Scientist: The target is a cupin from Nocardioidaceae: MHIHREDESQTVYGGNFVGEVHLEMLDEAEDESKPDIARVSFEGAAVTHWHSHPGGQRLLILDGRARVGTESDGELQLEPGSFVYTPPGERHYHGSAQDGGCTMLAVTWGTTDWEDQTPPTIDTELDHHHNATTRSTK

The starting design is an 85-residue minibinder: NYAGLPSRERMRALAAELERLAERIRRAESDEERERLVEEILDAADEEGYGPDVNEVVSPGDSVKEEALKLARYNVNNLKFNMKL

In silico complex, binder last:
Amino acid sequence: MHIHREDESQTVYGGNFVGEVHLEMLDEAEDESKPDIARVSFEGAAVTHWHSHPGGQRLLILDGRARVGTESDGELQLEPGSFVYTPPGERHYHGSAQDGGCTMLAVTWGTTDWEDQTPPTIDTELDHHHNATTRSTK
Amino acid sequence: NYAGLPSRERMRALAAELERLAERIRRAESDEERERLVEEILDAADEEGYGPDVNEVVSPGDSVKEEALKLARYNVNNLKFNMKL
């Protein structure tokens, strides 16, 4: 039995995200038949670029409100406890659905295939937008 | 420099180079060697667009050895994170 006791979260650099992302590796794969397991924190409204995983990925939303998007399903917003599976080769993005941030457990197989394409911009629309239109000129 | 390779292959190649340099830092016997190897790490990462903000990694009062080990680990981990997220 191995216990991860240290907080080794660090900022991720490389331009594969919009905004600030922190990652803590919880369990590192010895080979591509096994997954990497990470705790990923998206600060504010941070989000990944479009990407895919050769062996697929599983996400568990731990905190905040997440956004996850694919070509076929569009974007879905998810609450803590939601579980996501992206099969091998499925193009997707994931991150925070709001300025409050989001934390996920990411279980990933293979080396990520990053694209330069950024995801759609988050609208500032309210959940129900019932009377928010009393207005603004912008 | 990995010009001409697809993005994923460039990322893998850089990760392998950083791992080799980090191992040399862990085995280095002098601060001069550590400083030179750290410069190689930072140059390689910056050339490929993965360079971290050094001020987020090192602390005032770190020895040369402490800084070198921190920067080596941070740069290796940064590539792993990009490969696995």

Where do they meet?

Colleague: The binder's first and third helices and its loops meet target strands bearing L23, M25 and D36, and loops bearing Y13, T111 and W114. Every structure and binding effect here is a computed prediction, not a measurement.

Scientist: Binder loop residue Y50 rests against target G14. If the binder carried Y50F, would binding get stronger?

Colleague: No, it is predicted to weaken greatly, with no reliable bound arrangement. Only a hydroxyl is removed, which suggests that this polar group matters.

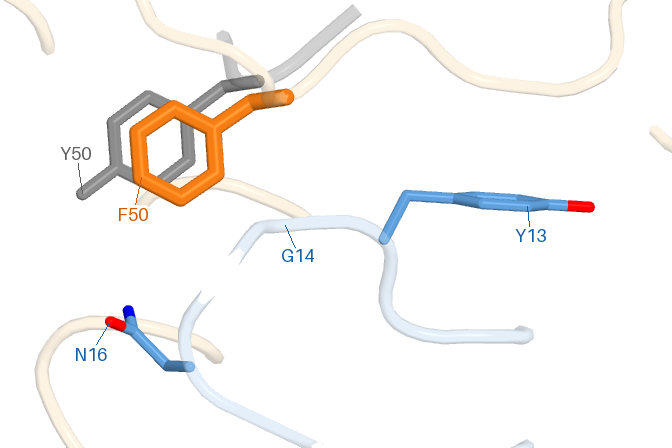
Y50F beside target Y13, G14 and N16, with the old side chain gray, the new one orange and target residues blue. Each close-up shows one of several predicted models, with close polar atoms joined by dashes; a bond that most other predictions lack is treated as absent in the text.

Scientist: The binder's loop D53 grazes target Y13, and its third-helix K80 makes a salt bridge with target E28. Does binding rise after D53E/K80V?

Colleague: No, predicted binding falls sharply, and the placement becomes uncertain. Losing the charge pair may contribute, but neither change is isolated.

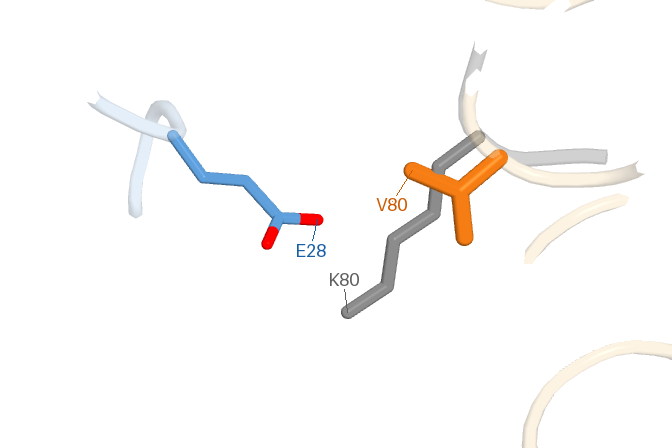
K80V beside target E28.

Scientist: The binder's last residue, L85, nestles among target F17, L23, V40 and W114. Should L85K go into affinity maturation?

Colleague: No, it seems to undermine modelled binding severely. No dependable complex emerges, probably because a charge is costly to bury in this hydrophobic pocket.

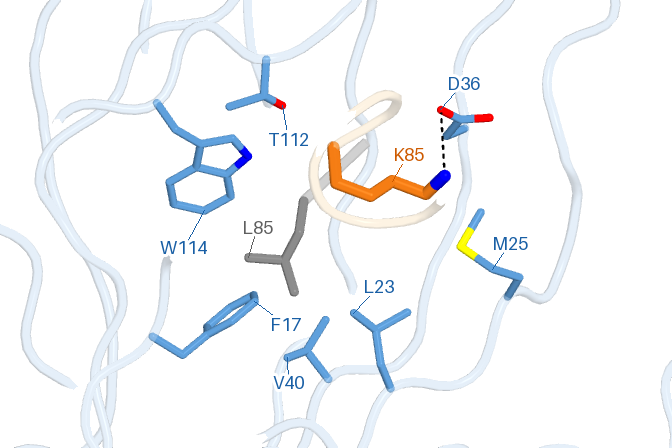
L85K among target F17, L23, V40 and W114.

Scientist: Binder loop residue P52 leans on target Y13. Does P52I raise, lower or preserve binding?

Colleague: It raises predicted binding greatly and enters the working design. I52 still meets Y13, and binder E56 gains a hydrogen bond to target T11, though binder Y74 and L85 lose some contacts. Isoleucine may cover the ring better, or free the loop from proline's constraint.

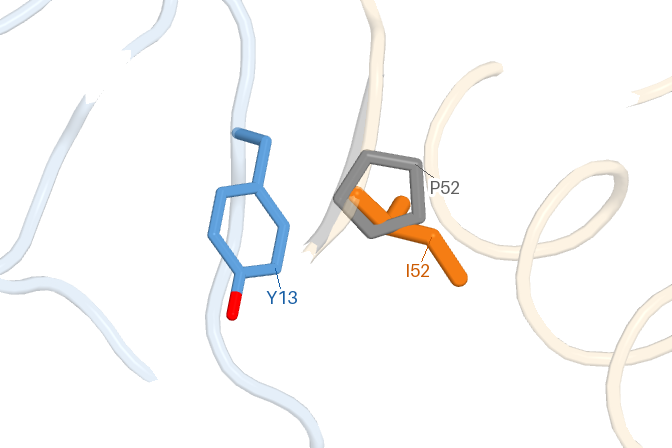
P52I beside target Y13.

Scientist: In the binder's third helix, F81 touches target Q10, V12, L23 and M25, while K84 touches M25 and pairs with target D36. If we make F81N/K84M, do we lose affinity?

Colleague: No, we gain predicted affinity, and both changes join the working design. N81 keeps V12 and L23, while M84 gives up the salt bridge and lies against target L23, D36, I37, A38 and T108. Flexible, nonpolar methionine plausibly suits these strands, but the credit belongs to the pair.

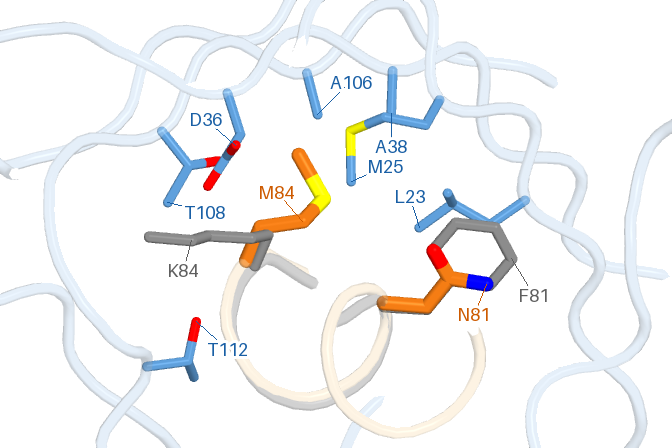
F81N/K84M near target L23, M25, D36, A38 and T108.

Scientist: Binder M84 now covers that patch, and L85 touches target L23, V40 and W114. Should M84Q/L85I be avoided?

Colleague: Yes, computed binding drops. Q84 hydrogen-bonds to target D36 but leaves L23, I37 and A38, while I85 exchanges target V40 for V12. Poorer nonpolar packing at either position could be responsible.

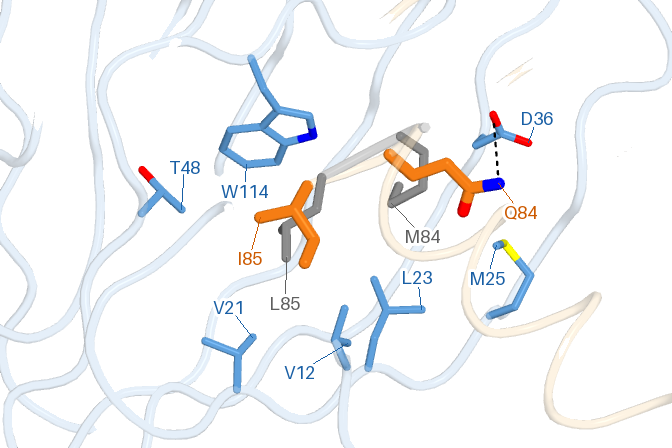
M84Q/L85I near target V12, L23, M25, D36 and W114.

Scientist: Binder D53 rests on target Y13. Third-helix N82 hydrogen-bonds to target N16 and the Y13 backbone. Would D53Y/N82I strengthen binding?

Colleague: No, it is expected to weaken greatly, without a settled binding mode. Isoleucine cannot supply asparagine's side-chain hydrogen bonds, although the bulky tyrosine may also interfere.

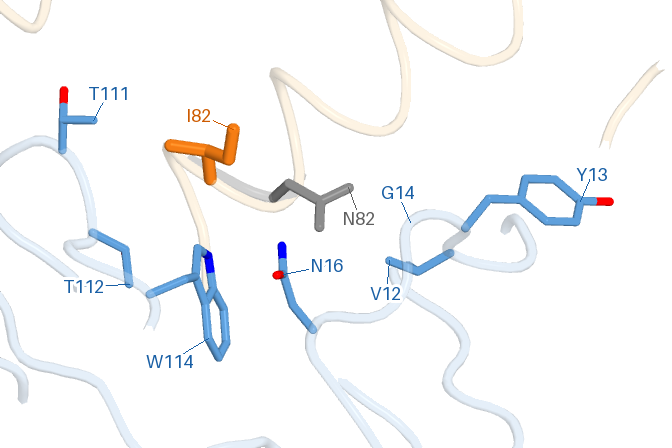
N82I near target Y13, N16 and W114.

Scientist: The binder's first-helix R12 pairs with target E32 and hydrogen-bonds to T111. Its third-helix N78 bonds to the target's Y13 backbone. Does binding rise after R12V/N78V?

Colleague: No, it falls steeply in the prediction, leaving no trustworthy arrangement. Valine can replace neither polar side chain's bonds, so either loss might explain it.

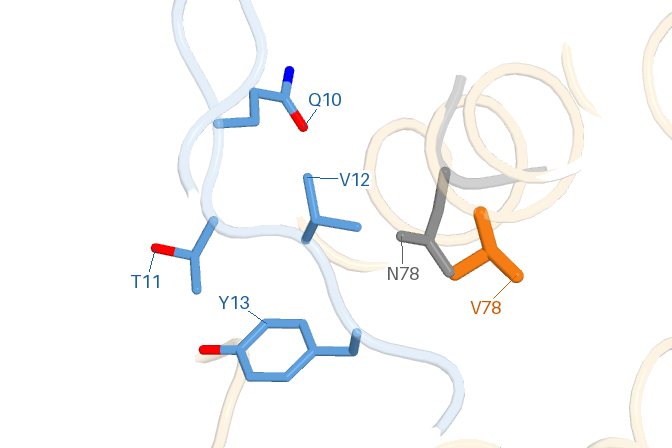
N78V beside target Q10, T11, V12 and Y13.

Scientist: Binder N82 still holds target N16 and the Y13 backbone. Should N82L alone go into affinity maturation?

Colleague: No, it appears to undermine predicted binding badly. Leucine touches target V12 and Y13 and keeps the backbone bond to W114, but both side-chain hydrogen bonds vanish, as do binder Y50's contacts. Packing apparently cannot replace those polar links.

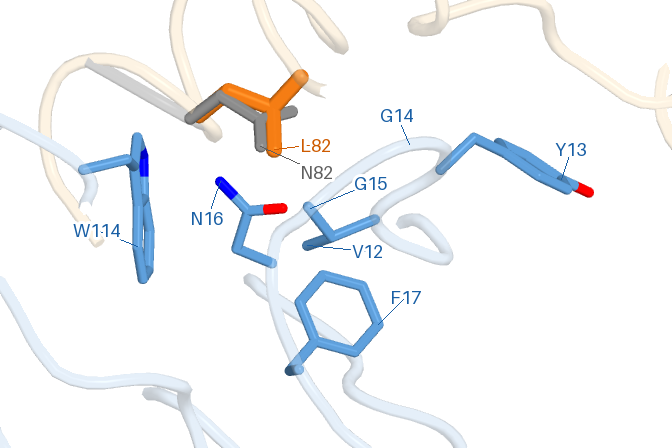
N82L near target V12, Y13, N16 and W114.

Scientist: A44, in the binder's second helix, has no consistent target contact. Does A44V raise, lower or preserve binding?

Colleague: It lowers modelled binding greatly. V44 also stays off the target, yet binder M11 loses target W114, and binder Y50 loses its bond to target N16. Local contacts don't explain this; the added bulk might shift the binder's helices.

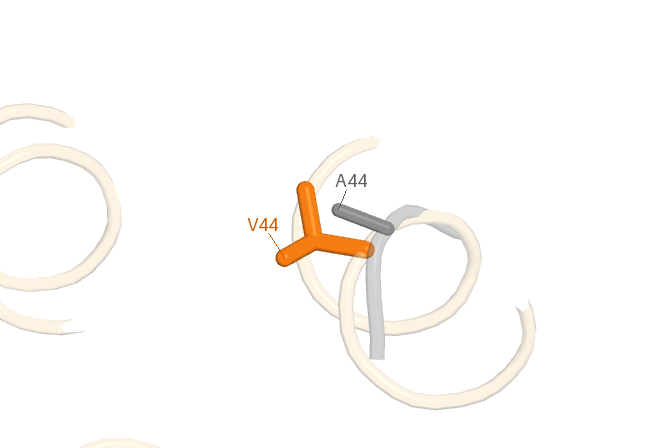
A44V, with no target residue close enough to draw.

Scientist: On the binder's third helix, N77 brushes target Q10 and K80 pairs with target E28. If we make N77Q/K80H, do we lose affinity?

Colleague: Yes, predicted affinity falls. Q77 settles against Q10, and H80 hydrogen-bonds to E28 without a salt bridge. Mostly uncharged histidine may be a poorer partner for glutamate, though Q77 could contribute.

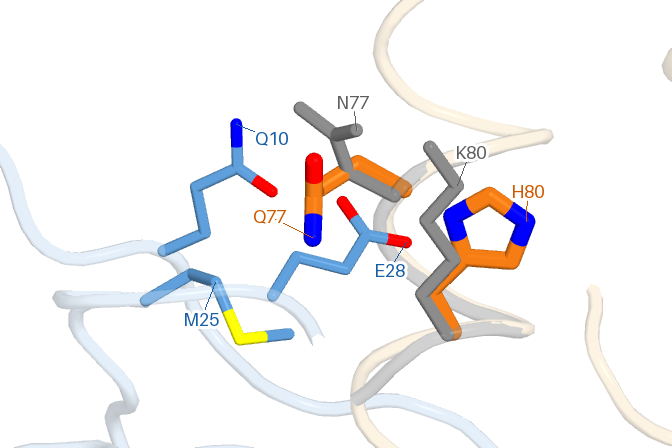
N77Q/K80H near target Q10, M25 and E28.

Scientist: M11, in the binder's first helix, lies against target W114. Should M11H be avoided?

Colleague: Yes, binding is predicted to drop. H11 meets target T111 instead, and binder M83 and M84 each lose backbone bonding. Pliable methionine probably fits the tryptophan better than a polar ring does.

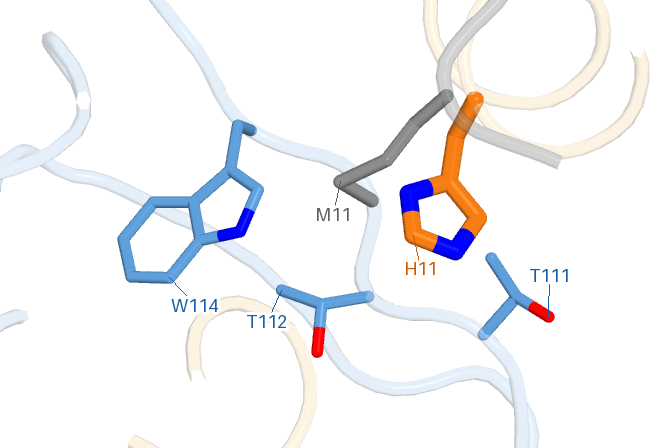
M11H near target T111, T112 and W114.

Scientist: Binder N81 touches target V12 and L23. If the binder carried N81V, would binding get stronger?

Colleague: No, modelled binding weakens drastically, and no clear placement remains. Both phenylalanine and asparagine are accommodated here, so valine's branching near the backbone, awkward in helices, is a likelier cause than its hydrophobicity.

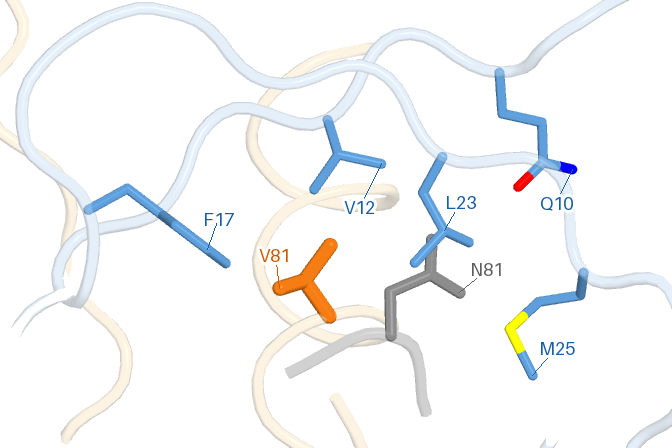
N81V near target Q10, V12, L23 and M25.

Scientist: In the binder loop, G49 skims target G14, while Y50 touches G14 and hydrogen-bonds to target N16. Does binding rise after G49W/Y50M?

Colleague: No, computed binding falls sharply, with no convincing complex. Methionine lacks the hydroxyl, and tryptophan may crowd or strain the loop; their effects cannot be separated.

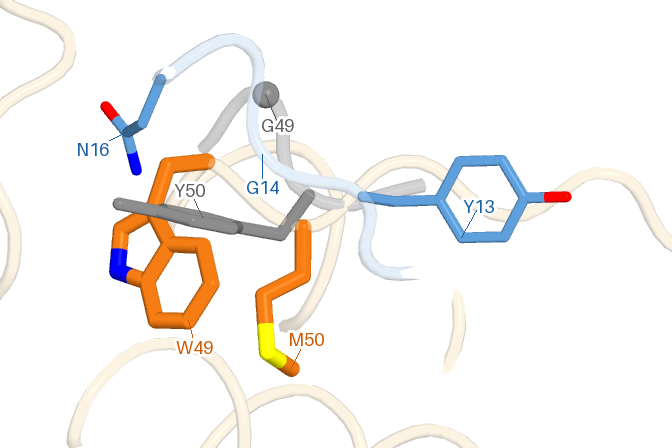
G49W/Y50M beside target Y13, G14 and N16.

Scientist: Binder N82 uses its amide to bond to target Y13 and N16. Should N82Q go into affinity maturation?

Colleague: No, it seems to undermine predicted binding, though less than leucine. Q82 keeps those bonds, but binder M83 loses its backbone-to-backbone bond with target T112. The longer side chain may displace the helix end.

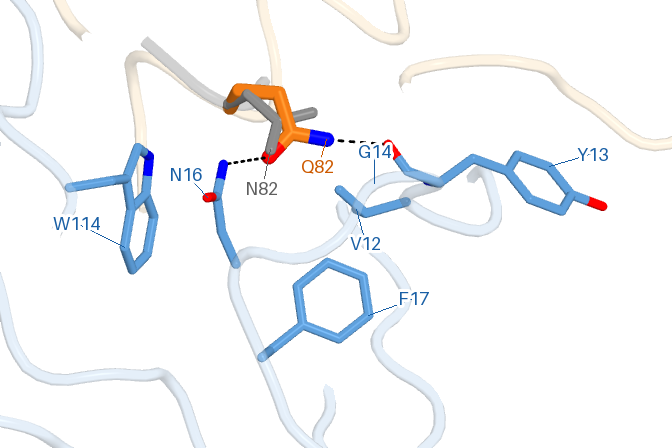
N82Q near target Y13, N16 and W114.

Scientist: Binder M84 covers the strands around target A38, and L85 meets target L23, V40 and W114. Does M84K/L85F raise, lower or preserve binding?

Colleague: It roughly preserves predicted binding, so the working design stays unchanged. K84 forms salt bridges with target E28 and D36 but loses A38 and other packing. F85 additionally reaches target F17, F42, T48, H94 and A106. Gains and losses may cancel, or both changes may be neutral.

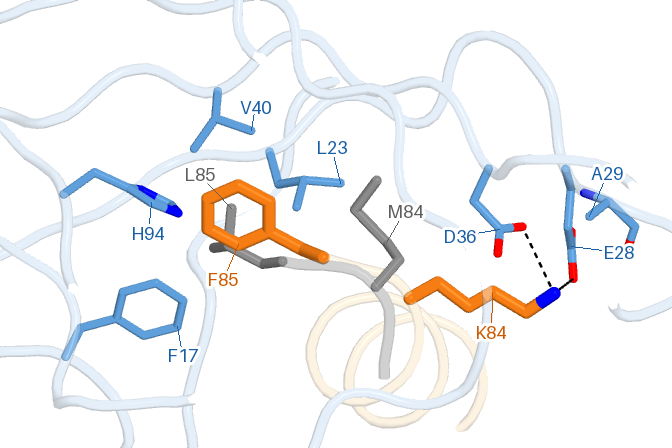
M84K/L85F near target F17, L23, E28, D36, V40 and H94.

Scientist: Binder Y50 contacts target G14 and N16, and L85 occupies the pocket by target W114. If we make Y50E/L85R, do we lose affinity?

Colleague: Yes, expected affinity falls heavily, and the binder has no reliable position. Losing the tyrosine and burying a charge are both plausible causes.

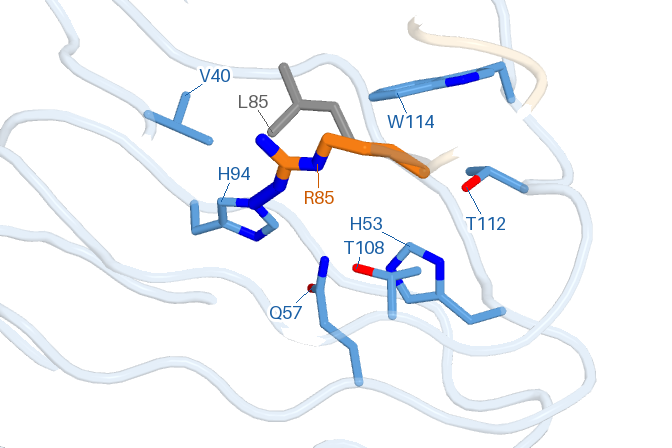
L85R near target V40, Q57, H94 and W114.

Scientist: Binder G49 only grazes target G14, while L85 sits against target L23, V40 and W114. Should G49T/L85Q be avoided?

Colleague: Yes, predicted binding drops greatly, with no well-defined complex. Threonine may restrict the loop, or glutamine may be too polar for the pocket.

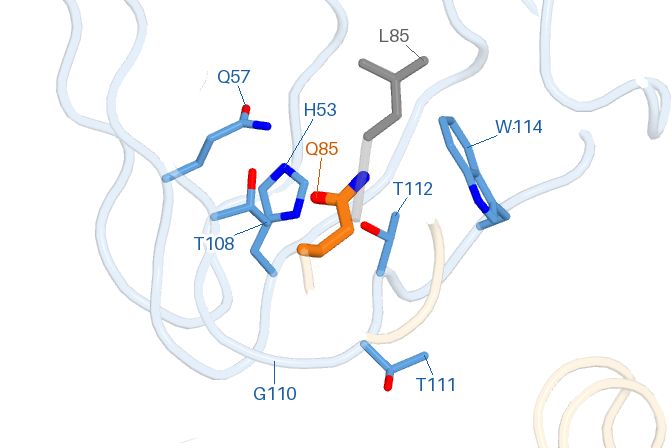
L85Q laid onto the earlier design's pose, near target Q57, T108, T112 and W114.

Scientist: Which design is best overall?

Colleague: The one carrying P52I/F81N/K84M has a confidently modelled interface and is predicted to bind far better than the start: NYAGLPSRERMRALAAELERLAERIRRAESDEERERLVEEILDAADEEGYGIDVNEVVSPGDSVKEEALKLARYNVNNLKNNMML

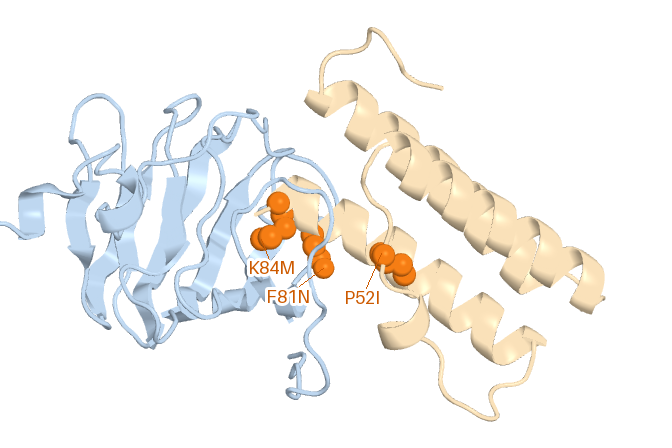
The final complex, with the target pale blue, the binder pale orange and the P52I/F81N/K84M side chains as orange spheres.

Scientist: What does this target want from a binder?

Colleague: Along the target's Y13 loop, the predictions favor isoleucine at binder position 52, tyrosine at 50 and asparagine's short amide at 82, with binder E56 and N78 adding hydrogen bonds. Against the target's strands, they favor binder N81 and M84 together, and a hydrophobic residue at 85: leucine, or phenylalanine when paired with K84. Binder M11 covers target W114, while positive R12 and K80 meet target E32 and E28, though neither salt bridge is tested alone.

They disfavor charge at binder position 85, a nonpolar or longer residue at 82, histidine at 11 and valine at 81 or 44. Replacing binder G49 also looks risky, but that evidence comes only from paired changes.